# Shaping a nanobody against YtfP

The target was YtfP from Filomicrobium, a putative member of the gamma-glutamylcyclotransferase family. The sequence used may be one domain of the protein.

Target sequence: MSEDDRYHLFVYGTLMRAASGALGARERQRLACGATTLGAAWVTGQLYDLGGYPGAVLADENRGVVVHGEVMRLADPDAVFRWLDPYEDVTPGGSPSDLYRRILTCATLANGTRRGCWIYTLRRAPDGLKVLSNGRWQ

The site consisted mostly of loops: the target's Leu50 to Tyr53, Asp89, Ser95 to Leu99 and Arg124 to Leu129, with Leu23 alongside. The binder was a 118-residue nanobody, numbered sequentially along its chain rather than by an antibody scheme.

Starting nanobody: QVQLQESGGGLVQAGGSLRLSCAASGYTGIFSYNGWYRQAPGKEREFVAAIIKGGNTNYADSVKGRFTISRDNAKNTVYLQMNSLKPEDTAVYYCAAWGSDLTSSIYWGQGTQVTVSS

Predicted structure:
């Protein structure tokens, strides 16, 4: 893991700059103050609609299924995750009963460059919830 | 075996209120996700409201300001308070629950009918 990888965050839902509505609005503003976008990106995975919340589950690159989002560089990752983890309902140290977990992955930027970054994923693939086959949250 | 049972449905006049309950058995923890969905005849099942383990909630635009989801962890019960009901809210209402430390499957109740007369 590169030291620089931990400064990057991939977002694909309510935290994206283009997202609208009340959910995540304060958090988007906080990120805008503490982060710089690297632009559009994708990760290999499946995107689910939990009925008001998006959730991605990462997949093997051979699966050919992507989740679209963007990568941000965080000025102070520790300070950001101190508030962002509770917002995403990730307990300190993680818990099997959390909905999401924060893990490192590799995103592909629009120019084809690969970038190590953090992502919030579902802890398990939900069976019986709607798959967003286009890999995009609203 | 986890089981979900809805109650509180019925017939109500427009402008009225109902409170739905969803009691869980066979699970002693806190679900990662609890939700309410509804399905009107001839339509797809649609999202109504959700609450996650930490207490954050979200609502479909069509019900914001009228419906409130809540959870009583001691009773393993999730509620949907429905106020200012409209004929368009007529549907079978289903509760859903998901514990990521159990299985990958989402659990569904059997559904409760809500009918709002004009």
């Amino acid at each position: 893991m590169s030291e620089d990888d931990r400064y990057h965050l991939f977002v694909y839902g309510t935290l994206m700059r283009a997202a609208s509505g009340a959910l995540g609005a304060r958090e988007r503003q906080r990120l805008a103050c503490g982060a710089t976008t690297l632009g559009a990106a994708w990760v290999t995975g499946q995107l689910y609609d939990l009925g008001g919340y998006p959730g991605a589950v990462l997949a093997d690159e051979n699966r050919g299924v992507v989740v679209h989002g963007e990568v941000m560089r965080l000025a102070d990752p520790d300070a950001v995750f101190r508030w962002l983890d509770p917002y995403e309902d990730v307990t300190p140290g993680g818990s099997p009963s959390d909905l999401y977990r924060r893990i490192l992955t590799c995103a592909t930027l629009a120019n084809g460059t690969r970038r190590g970054c953090w992502i919030y994923t579902l802890r398990r693939a939900p069976d019986g919830l709607k798959v967003l086959s286009n890999g995009r949250w609203q | 075996q986890v089981q979900l049972q809805e109650s509180g449905g019925g017939l109500v006049q427009a402008g009225g209120s109902l409170r739905l309950s969803c009691a869980a058995s066979g699970y002693t923890g806190i679900f990662s996700y609890n939700g309410w969905y509804r399905q009107a005849p001839g339509k797809e099942r649609e999202f109504v409201a959700a609450i996650i383990k930490g207490g954050n909630t979200n609502y479909a635009d069509s019900v914001k300001g009228r419906f409130t989801i809540s959870r009583d962890n001691a009773k393993n019960t999730v509620y949907l308070q429905m106020n200012s009901l409209k004929p368009e809210d007529t549907a079978v209402y289903y509760c859903a629950a998901w514990g990521s430390d159990l299985t990958s499957s989402i659990y569904w109740g059997q559904g409760t009918q809500v009918t709002v007369s004009s």

Every structure and binding outcome here came from computation, not from experiment. Each design was made from the best design so far and compared with it.

## CDR1 and CDR3 at the target's Pro96–Leu99 loop

The first design, Ser32Tyr + Ser100Asn + Thr103Ser, was predicted to destabilize the complex. The binder's Ser32, in CDR1, had hydrogen-bonded to the backbone of target Ser97 and rested against Leu99. In CDR3, Ser100 had bonded to the backbone of target Pro96 and Asp98, while Thr103 only grazed target Arg124. The variant could not be placed reliably, so its new contacts were unknown and no single mutation could be blamed. The starting nanobody was kept.

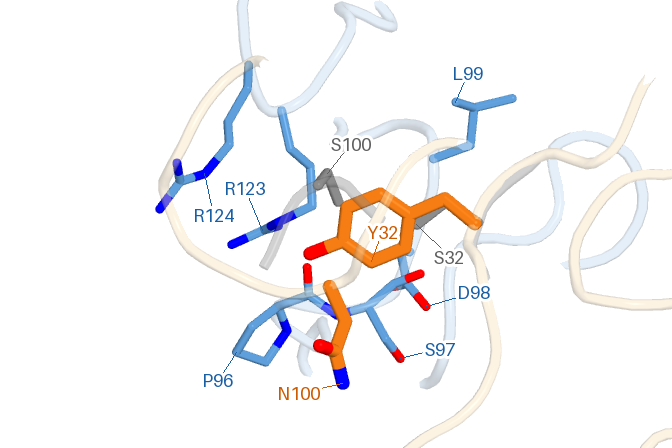
Ser100Asn and Ser32Tyr laid onto the earlier pose near target Pro96 to Leu99 and Arg124, with old side chains gray, new ones orange and target residues blue. Here and below, any dashes link polar atoms that lie close in one sampled model; a bond that most other predictions lack is treated as absent in the text.

Ser100Lys left predicted affinity about the same. Lysine made no lasting contact with the target, giving up serine's bonds to Pro96 and Asp98 and its backbone bond to Arg124. Other contacts went too, including binder Asp101 against target Pro96. These losses did not explain the even result, and the mutation was not adopted.

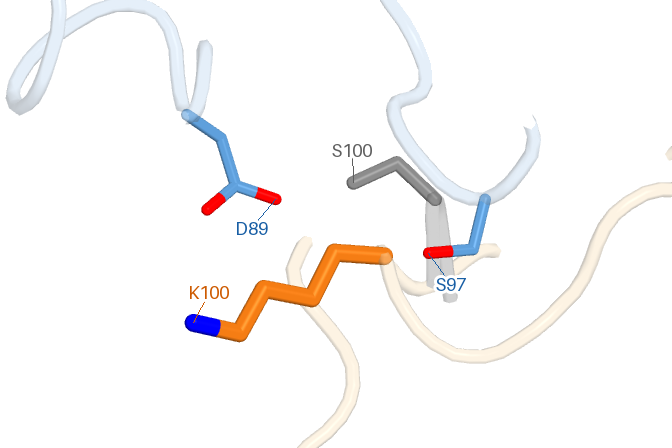
Ser100Lys near target Asp89 and Ser97, with the old binder laid onto the new pose.

## CDR2 around the target's Tyr53

Asn58Ile was expected to reduce affinity. This CDR2 asparagine had lain against target Leu23 and Tyr53, hydrogen-bonding to the backbone of Gly52 and, through its own backbone, to Tyr53. Isoleucine is similar in size but has no polar group, so it could not have kept the side-chain bond. That was a plausible cause, though the variant's pose was too uncertain to confirm it.

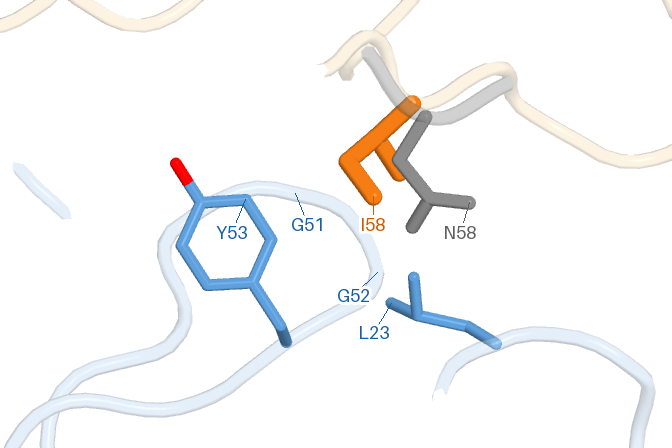
Asn58Ile beside target Leu23, Gly51, Gly52 and Tyr53.

Predicted affinity also fell with Ser32Tyr + Ile52Val + Leu102Val. Besides replacing the small CDR1 serine, this design shortened Ile52, which had packed against target Tyr53, Asp89 and Leu99. In CDR3, binder Leu102 had used only its backbone to bond to target Arg124. No dependable pose emerged, and the mutations' effects could not be separated.

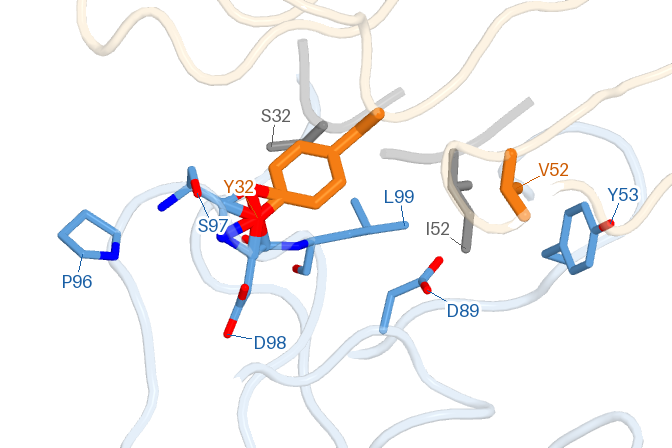
Ser32Tyr and Ile52Val near target Tyr53, Asp89 and Pro96 to Leu99.

On its own, Ile52Ser was predicted to destabilize the complex. Isoleucine had supplied a branched hydrocarbon surface between the target's Tyr53 ring and Leu99. A short, polar serine would probably have left that space underfilled, although the model did not settle on a pose that could show it.

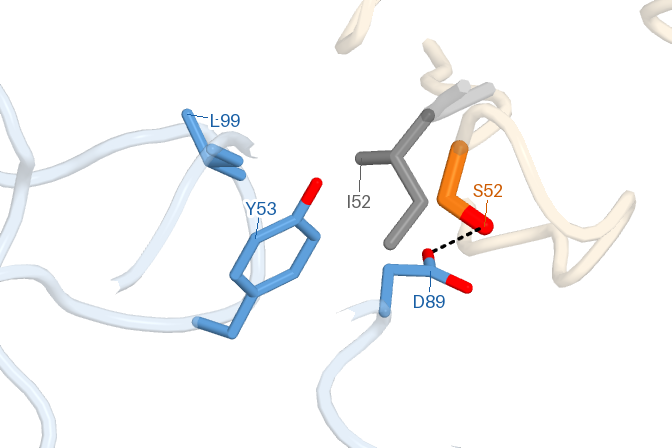
Ile52Ser among target Tyr53, Asp89 and Leu99.

## Polar contacts along the target's loop backbone

Ser32Asn + Asn58Asp + Ser100Arg was expected to reduce affinity. All three original binder residues had hydrogen-bonded to target backbone: Ser32 at Ser97, Asn58 at Gly52, and Ser100 at Pro96 and Asp98. The replacements were still polar, but asparagine and arginine changed the reach, and aspartate removed a hydrogen-bond donor. With the pose uncertain, which change mattered remained open. The starting nanobody still led.

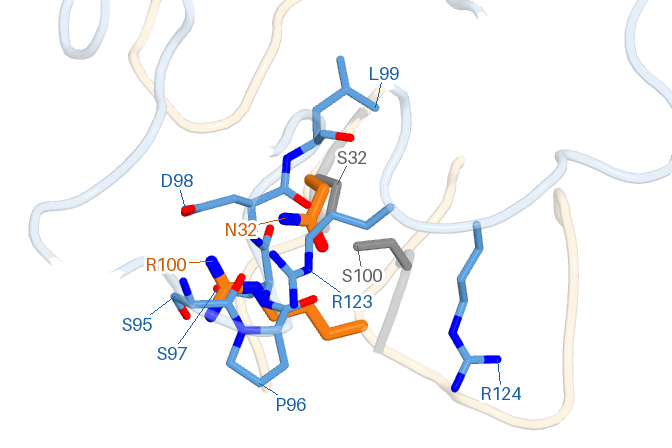
Ser100Arg and Ser32Asn laid onto the earlier pose beside target Ser95 to Leu99 and Arg124.

Ser100Thr was predicted to stabilize the complex greatly and became the best design so far. Threonine kept serine's bonds to the backbone of target Pro96 and Asp98, as well as its own backbone bond to Arg124. Binder Leu102 actually lost its bond to Arg124, so the contacts alone did not account for the gain. One reading was that threonine's extra methyl group restricted the side chain's motion, holding the same hydroxyl in a useful position.

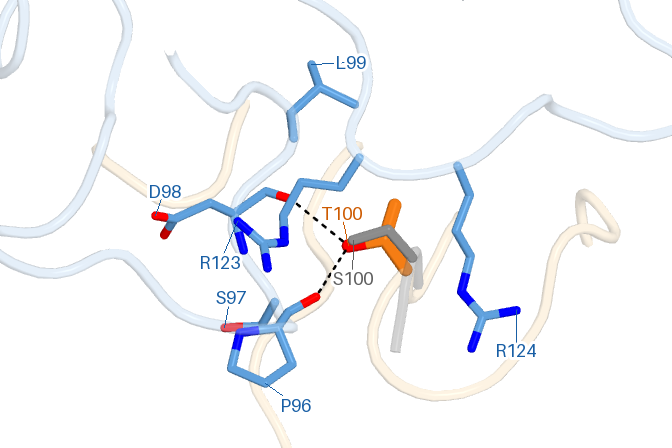
Ser100Thr between target Pro96 to Leu99 and Arg123 and Arg124.

Built on that design, Lys53Thr lowered the expected affinity. The binder's CDR2 lysine had formed a salt bridge with target Asp98 while packing on and hydrogen-bonding to Ser97. Threonine managed a bond to the Ser97 backbone but had no charge to offer Asp98. Binder Tyr33 and Asp101 also lost packing, against target Tyr53 and Ser97 respectively. The missing charge pair was a likely contributor, and lysine stayed.

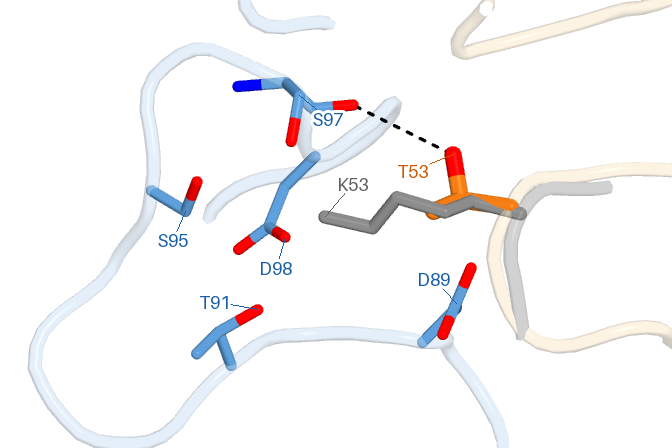
Lys53Thr near target Asp89, Ser95, Ser97 and Asp98.

Thr100Tyr was predicted to destabilize the complex. The ring spread across target Asp98, Leu99, Arg123 and Arg124, and tyrosine bonded to the Leu99 backbone while keeping the backbone bond to Arg124. But threonine's bonds to Pro96 and Asp98 disappeared, and neighbouring binder Asp101 came away from target Pro96 and Ser97. Broader packing apparently could not replace a short hydroxyl's fit against this loop, so threonine was retained.

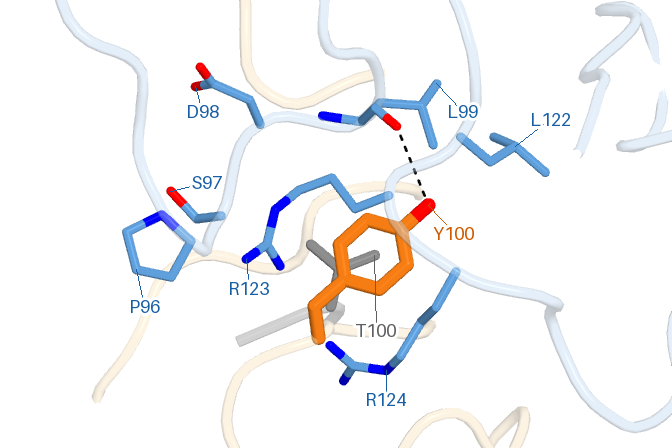
Thr100Tyr beside target Pro96 to Leu99 and Leu122 to Arg124.

## CDR1 and its neighbours across the interface

With Ser32Arg, expected affinity dropped sharply. Serine had sat against target Leu99, close enough to bond to the Ser97 backbone. Arginine might seem a natural partner for the target's nearby Asp98, but the variant had no trustworthy pose. Limited room was a reasonable inference, consistent with the larger tyrosine and asparagine in earlier combinations.

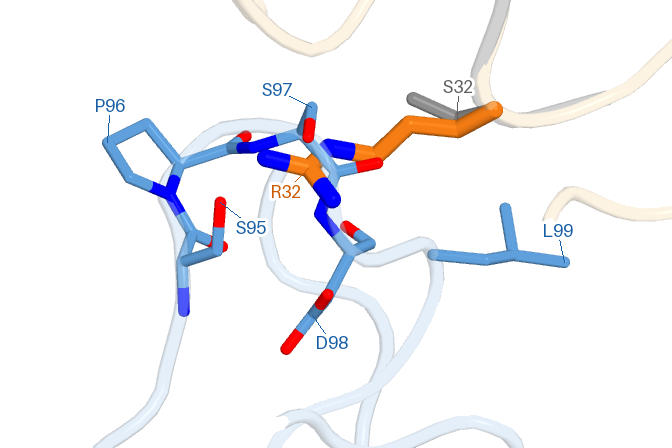
Ser32Arg laid onto the earlier pose next to target Ser95 to Leu99.

Ser32Leu + Lys53Phe + Ser104Arg was predicted to destabilize the complex severely. It removed the CDR1 hydroxyl that bonded to target Ser97 and the CDR2 charge that paired with Asp98. It also replaced CDR3's Ser104, which had bonded to the backbone of target Ala125 and, backbone to backbone, to Asp127. Each replacement was bulky, but without a reliable pose or separate tests, the loss belonged to the set.

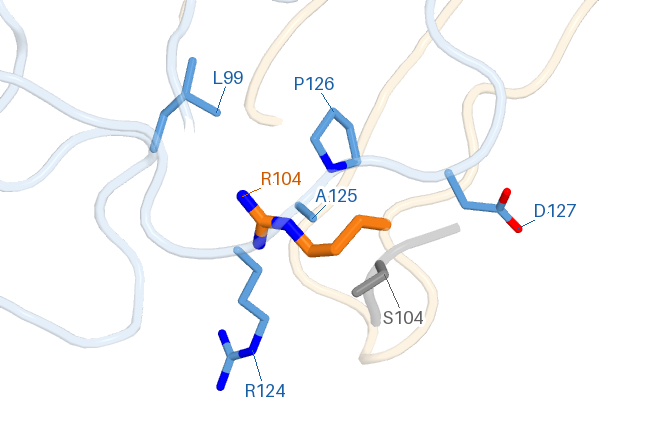
Ser104Arg near target Leu99 and Arg124 to Asp127.

A large reduction in affinity was also expected for Tyr33Val + Thr57Ala + Asn58Ser. The binder's Tyr33, in CDR1, had bonded to the backbone of target Leu50 and packed on Leu50, Tyr53 and Leu99. In CDR2, Thr57 had only brushed target Leu23 and Tyr53, whereas Asn58 had packed there and bonded to Gly52. Shrinking all three may have stripped away both surface and reach, though the resulting pose was uncertain. The Ser100Thr design remained the best so far.

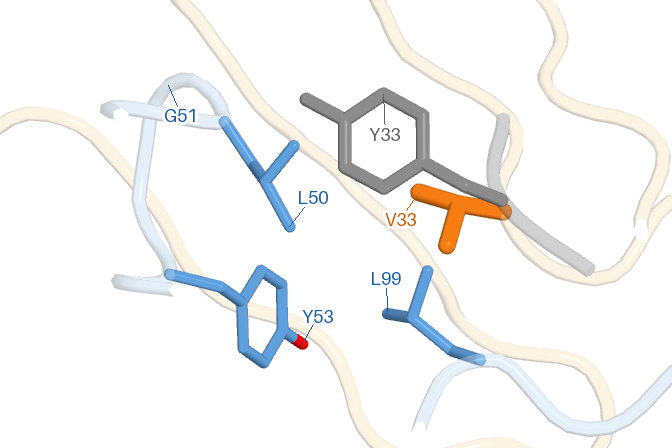
Tyr33Val laid onto the earlier pose by target Leu50, Gly51, Tyr53 and Leu99.

## CDR2 beside the target's Asp89

Gly54Ser + Gly99Ala + Thr103Ser was expected to enhance affinity, and all three mutations were carried forward. In CDR2, Ser54 kept glycine's backbone bond to target Asp89 and added packing against it. In CDR3, position 99 made no steady target contact before or after, and position 103 still only skimmed target Arg124.

Elsewhere, binder Thr100 gained a bond to the backbone of target Ser97, while binder Tyr33 and Trp98 lost packing on target Tyr53 and Leu122 respectively. Replacing flexible glycines may have steadied the loops, but no mutation was tested alone, so none could take the credit.

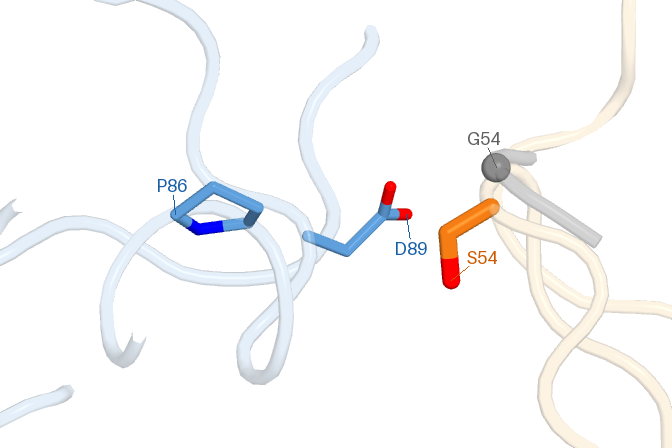
Gly54Ser next to target Pro86 and Asp89.

Ile52Phe was predicted to destabilize the complex substantially and was discarded. Where isoleucine had touched target Tyr53, Asp89 and Leu99, phenylalanine reached only Leu99. Binder Ala50 and Asn56 also lost contact with target Tyr53, a loss that new contacts from binder Lys53 and Asn58 did not offset. Together with the serine result, this suggested a space that needed isoleucine's shape as well as its hydrophobicity.

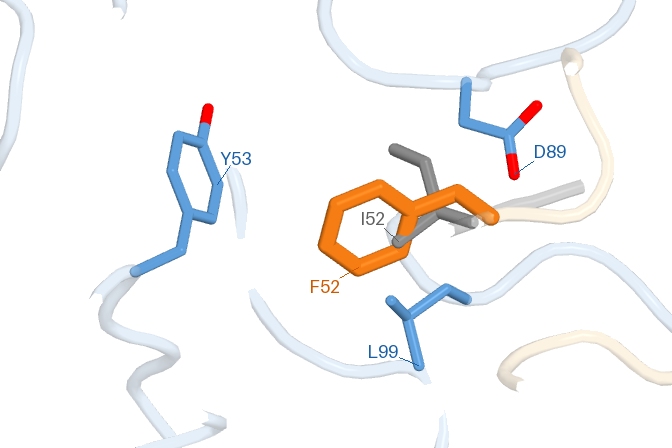
Ile52Phe among target Tyr53, Asp89 and Leu99.

## Around the target's Leu50–Tyr53 loop

Ile106Tyr brought a large rise in expected affinity and became the best design so far. This CDR3 isoleucine had packed on target Leu129 and made a backbone-to-backbone bond with Asp127. Tyrosine gave up that bond but kept the Leu129 packing and reached the backbone of target Leu50 with a new hydrogen bond.

Binder Tyr33 also gained packing and a bond at target Gly51, and binder Ser103 gained a backbone bond to target Arg124, although binder Ser104 lost its bond to target Ala125. A ring tipped with a hydroxyl seemed well suited to bridging a hydrophobic residue on one loop and exposed backbone on another.

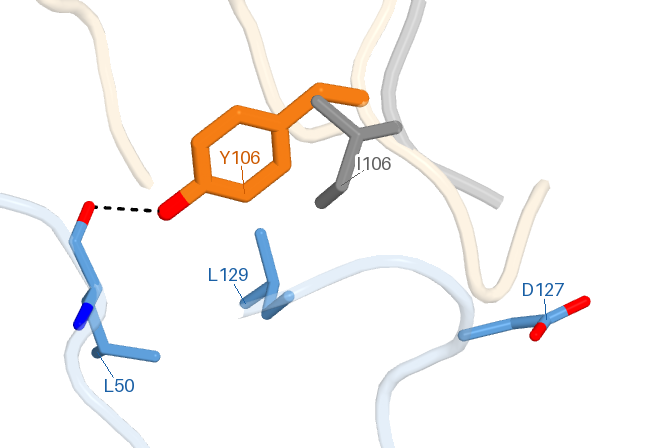
Ile106Tyr with target Leu50, Asp127 and Leu129.

Asn58Phe was expected to reduce affinity sharply. Phenylalanine packed on the same target residues as asparagine, Leu23, Gly52 and Tyr53, but could not hydrogen-bond to the Gly52 backbone. Binder Ser103 also lost its bond to target Arg124. As with isoleucine here, a nonpolar side chain appeared to be a poor substitute for the amide.

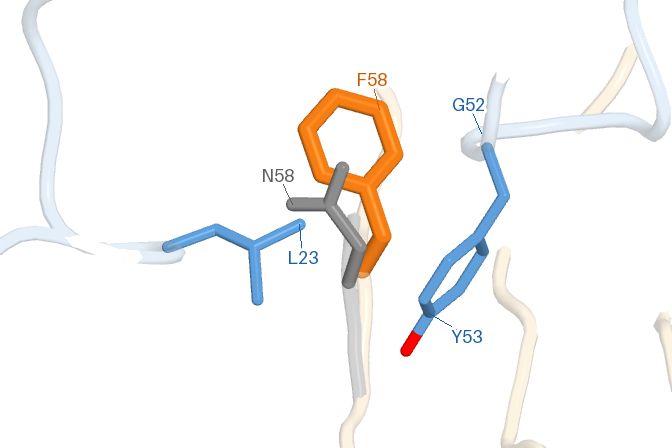
Asn58Phe against target Leu23, Gly52 and Tyr53.

## What this target wants from a binder

The best design overall carried Gly54Ser + Gly99Ala + Ser100Thr + Thr103Ser + Ile106Tyr. It was predicted to form a far more stable complex than the starting nanobody, with a confidently modelled interface.

Final nanobody: QVQLQESGGGLVQAGGSLRLSCAASGYTGIFSYNGWYRQAPGKEREFVAAIIKSGNTNYADSVKGRFTISRDNAKNTVYLQMNSLKPEDTAVYYCAAWATDLSSSYYWGQGTQVTVSS

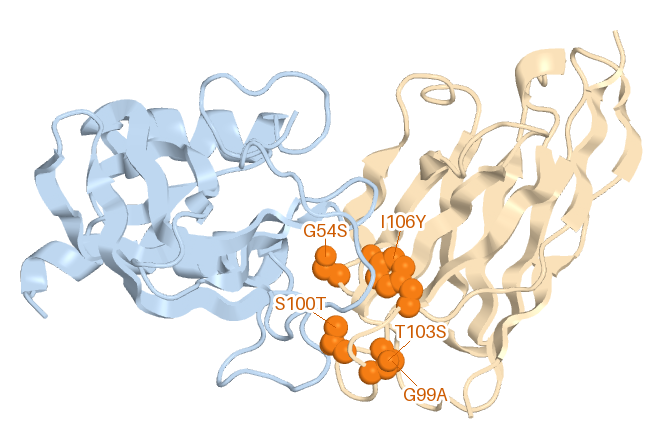
The whole final complex, with the target pale blue, the binder pale orange and side chains that differ from the start as orange spheres.

The predictions favored side chains that could meet the target's exposed loop backbone at the right distance. On the binder, that meant short hydroxyls at Ser32 and Thr100 for the target's Pro96–Leu99 loop, an amide at Asn58 for target Gly52, and a long, hydroxyl-tipped ring at Tyr106 spanning target Leu129 and Leu50. Binder Tyr33 and framework Tyr37 also bonded to the Leu50 backbone, though neither was tested alone.

Around those bonds, the models favored a medium, branched hydrophobe at binder position 52 and a positive charge at binder position 53, facing target Asp98. The binder's Phe47 and Trp98 supplied further packing but were never varied. Ser54, Ala99 and Ser103 were supported only as a group.

The predictions argued against bulk at binder position 32, a much smaller residue or an aromatic ring at 52, losing the lysine at 53, nonpolar residues at 58 and tyrosine at 100. Added size was favored where it kept existing packing and reached a new backbone partner, and disfavored where it cost a well-placed hydrogen bond to the target's Gly52 or its Pro96–Leu99 loop.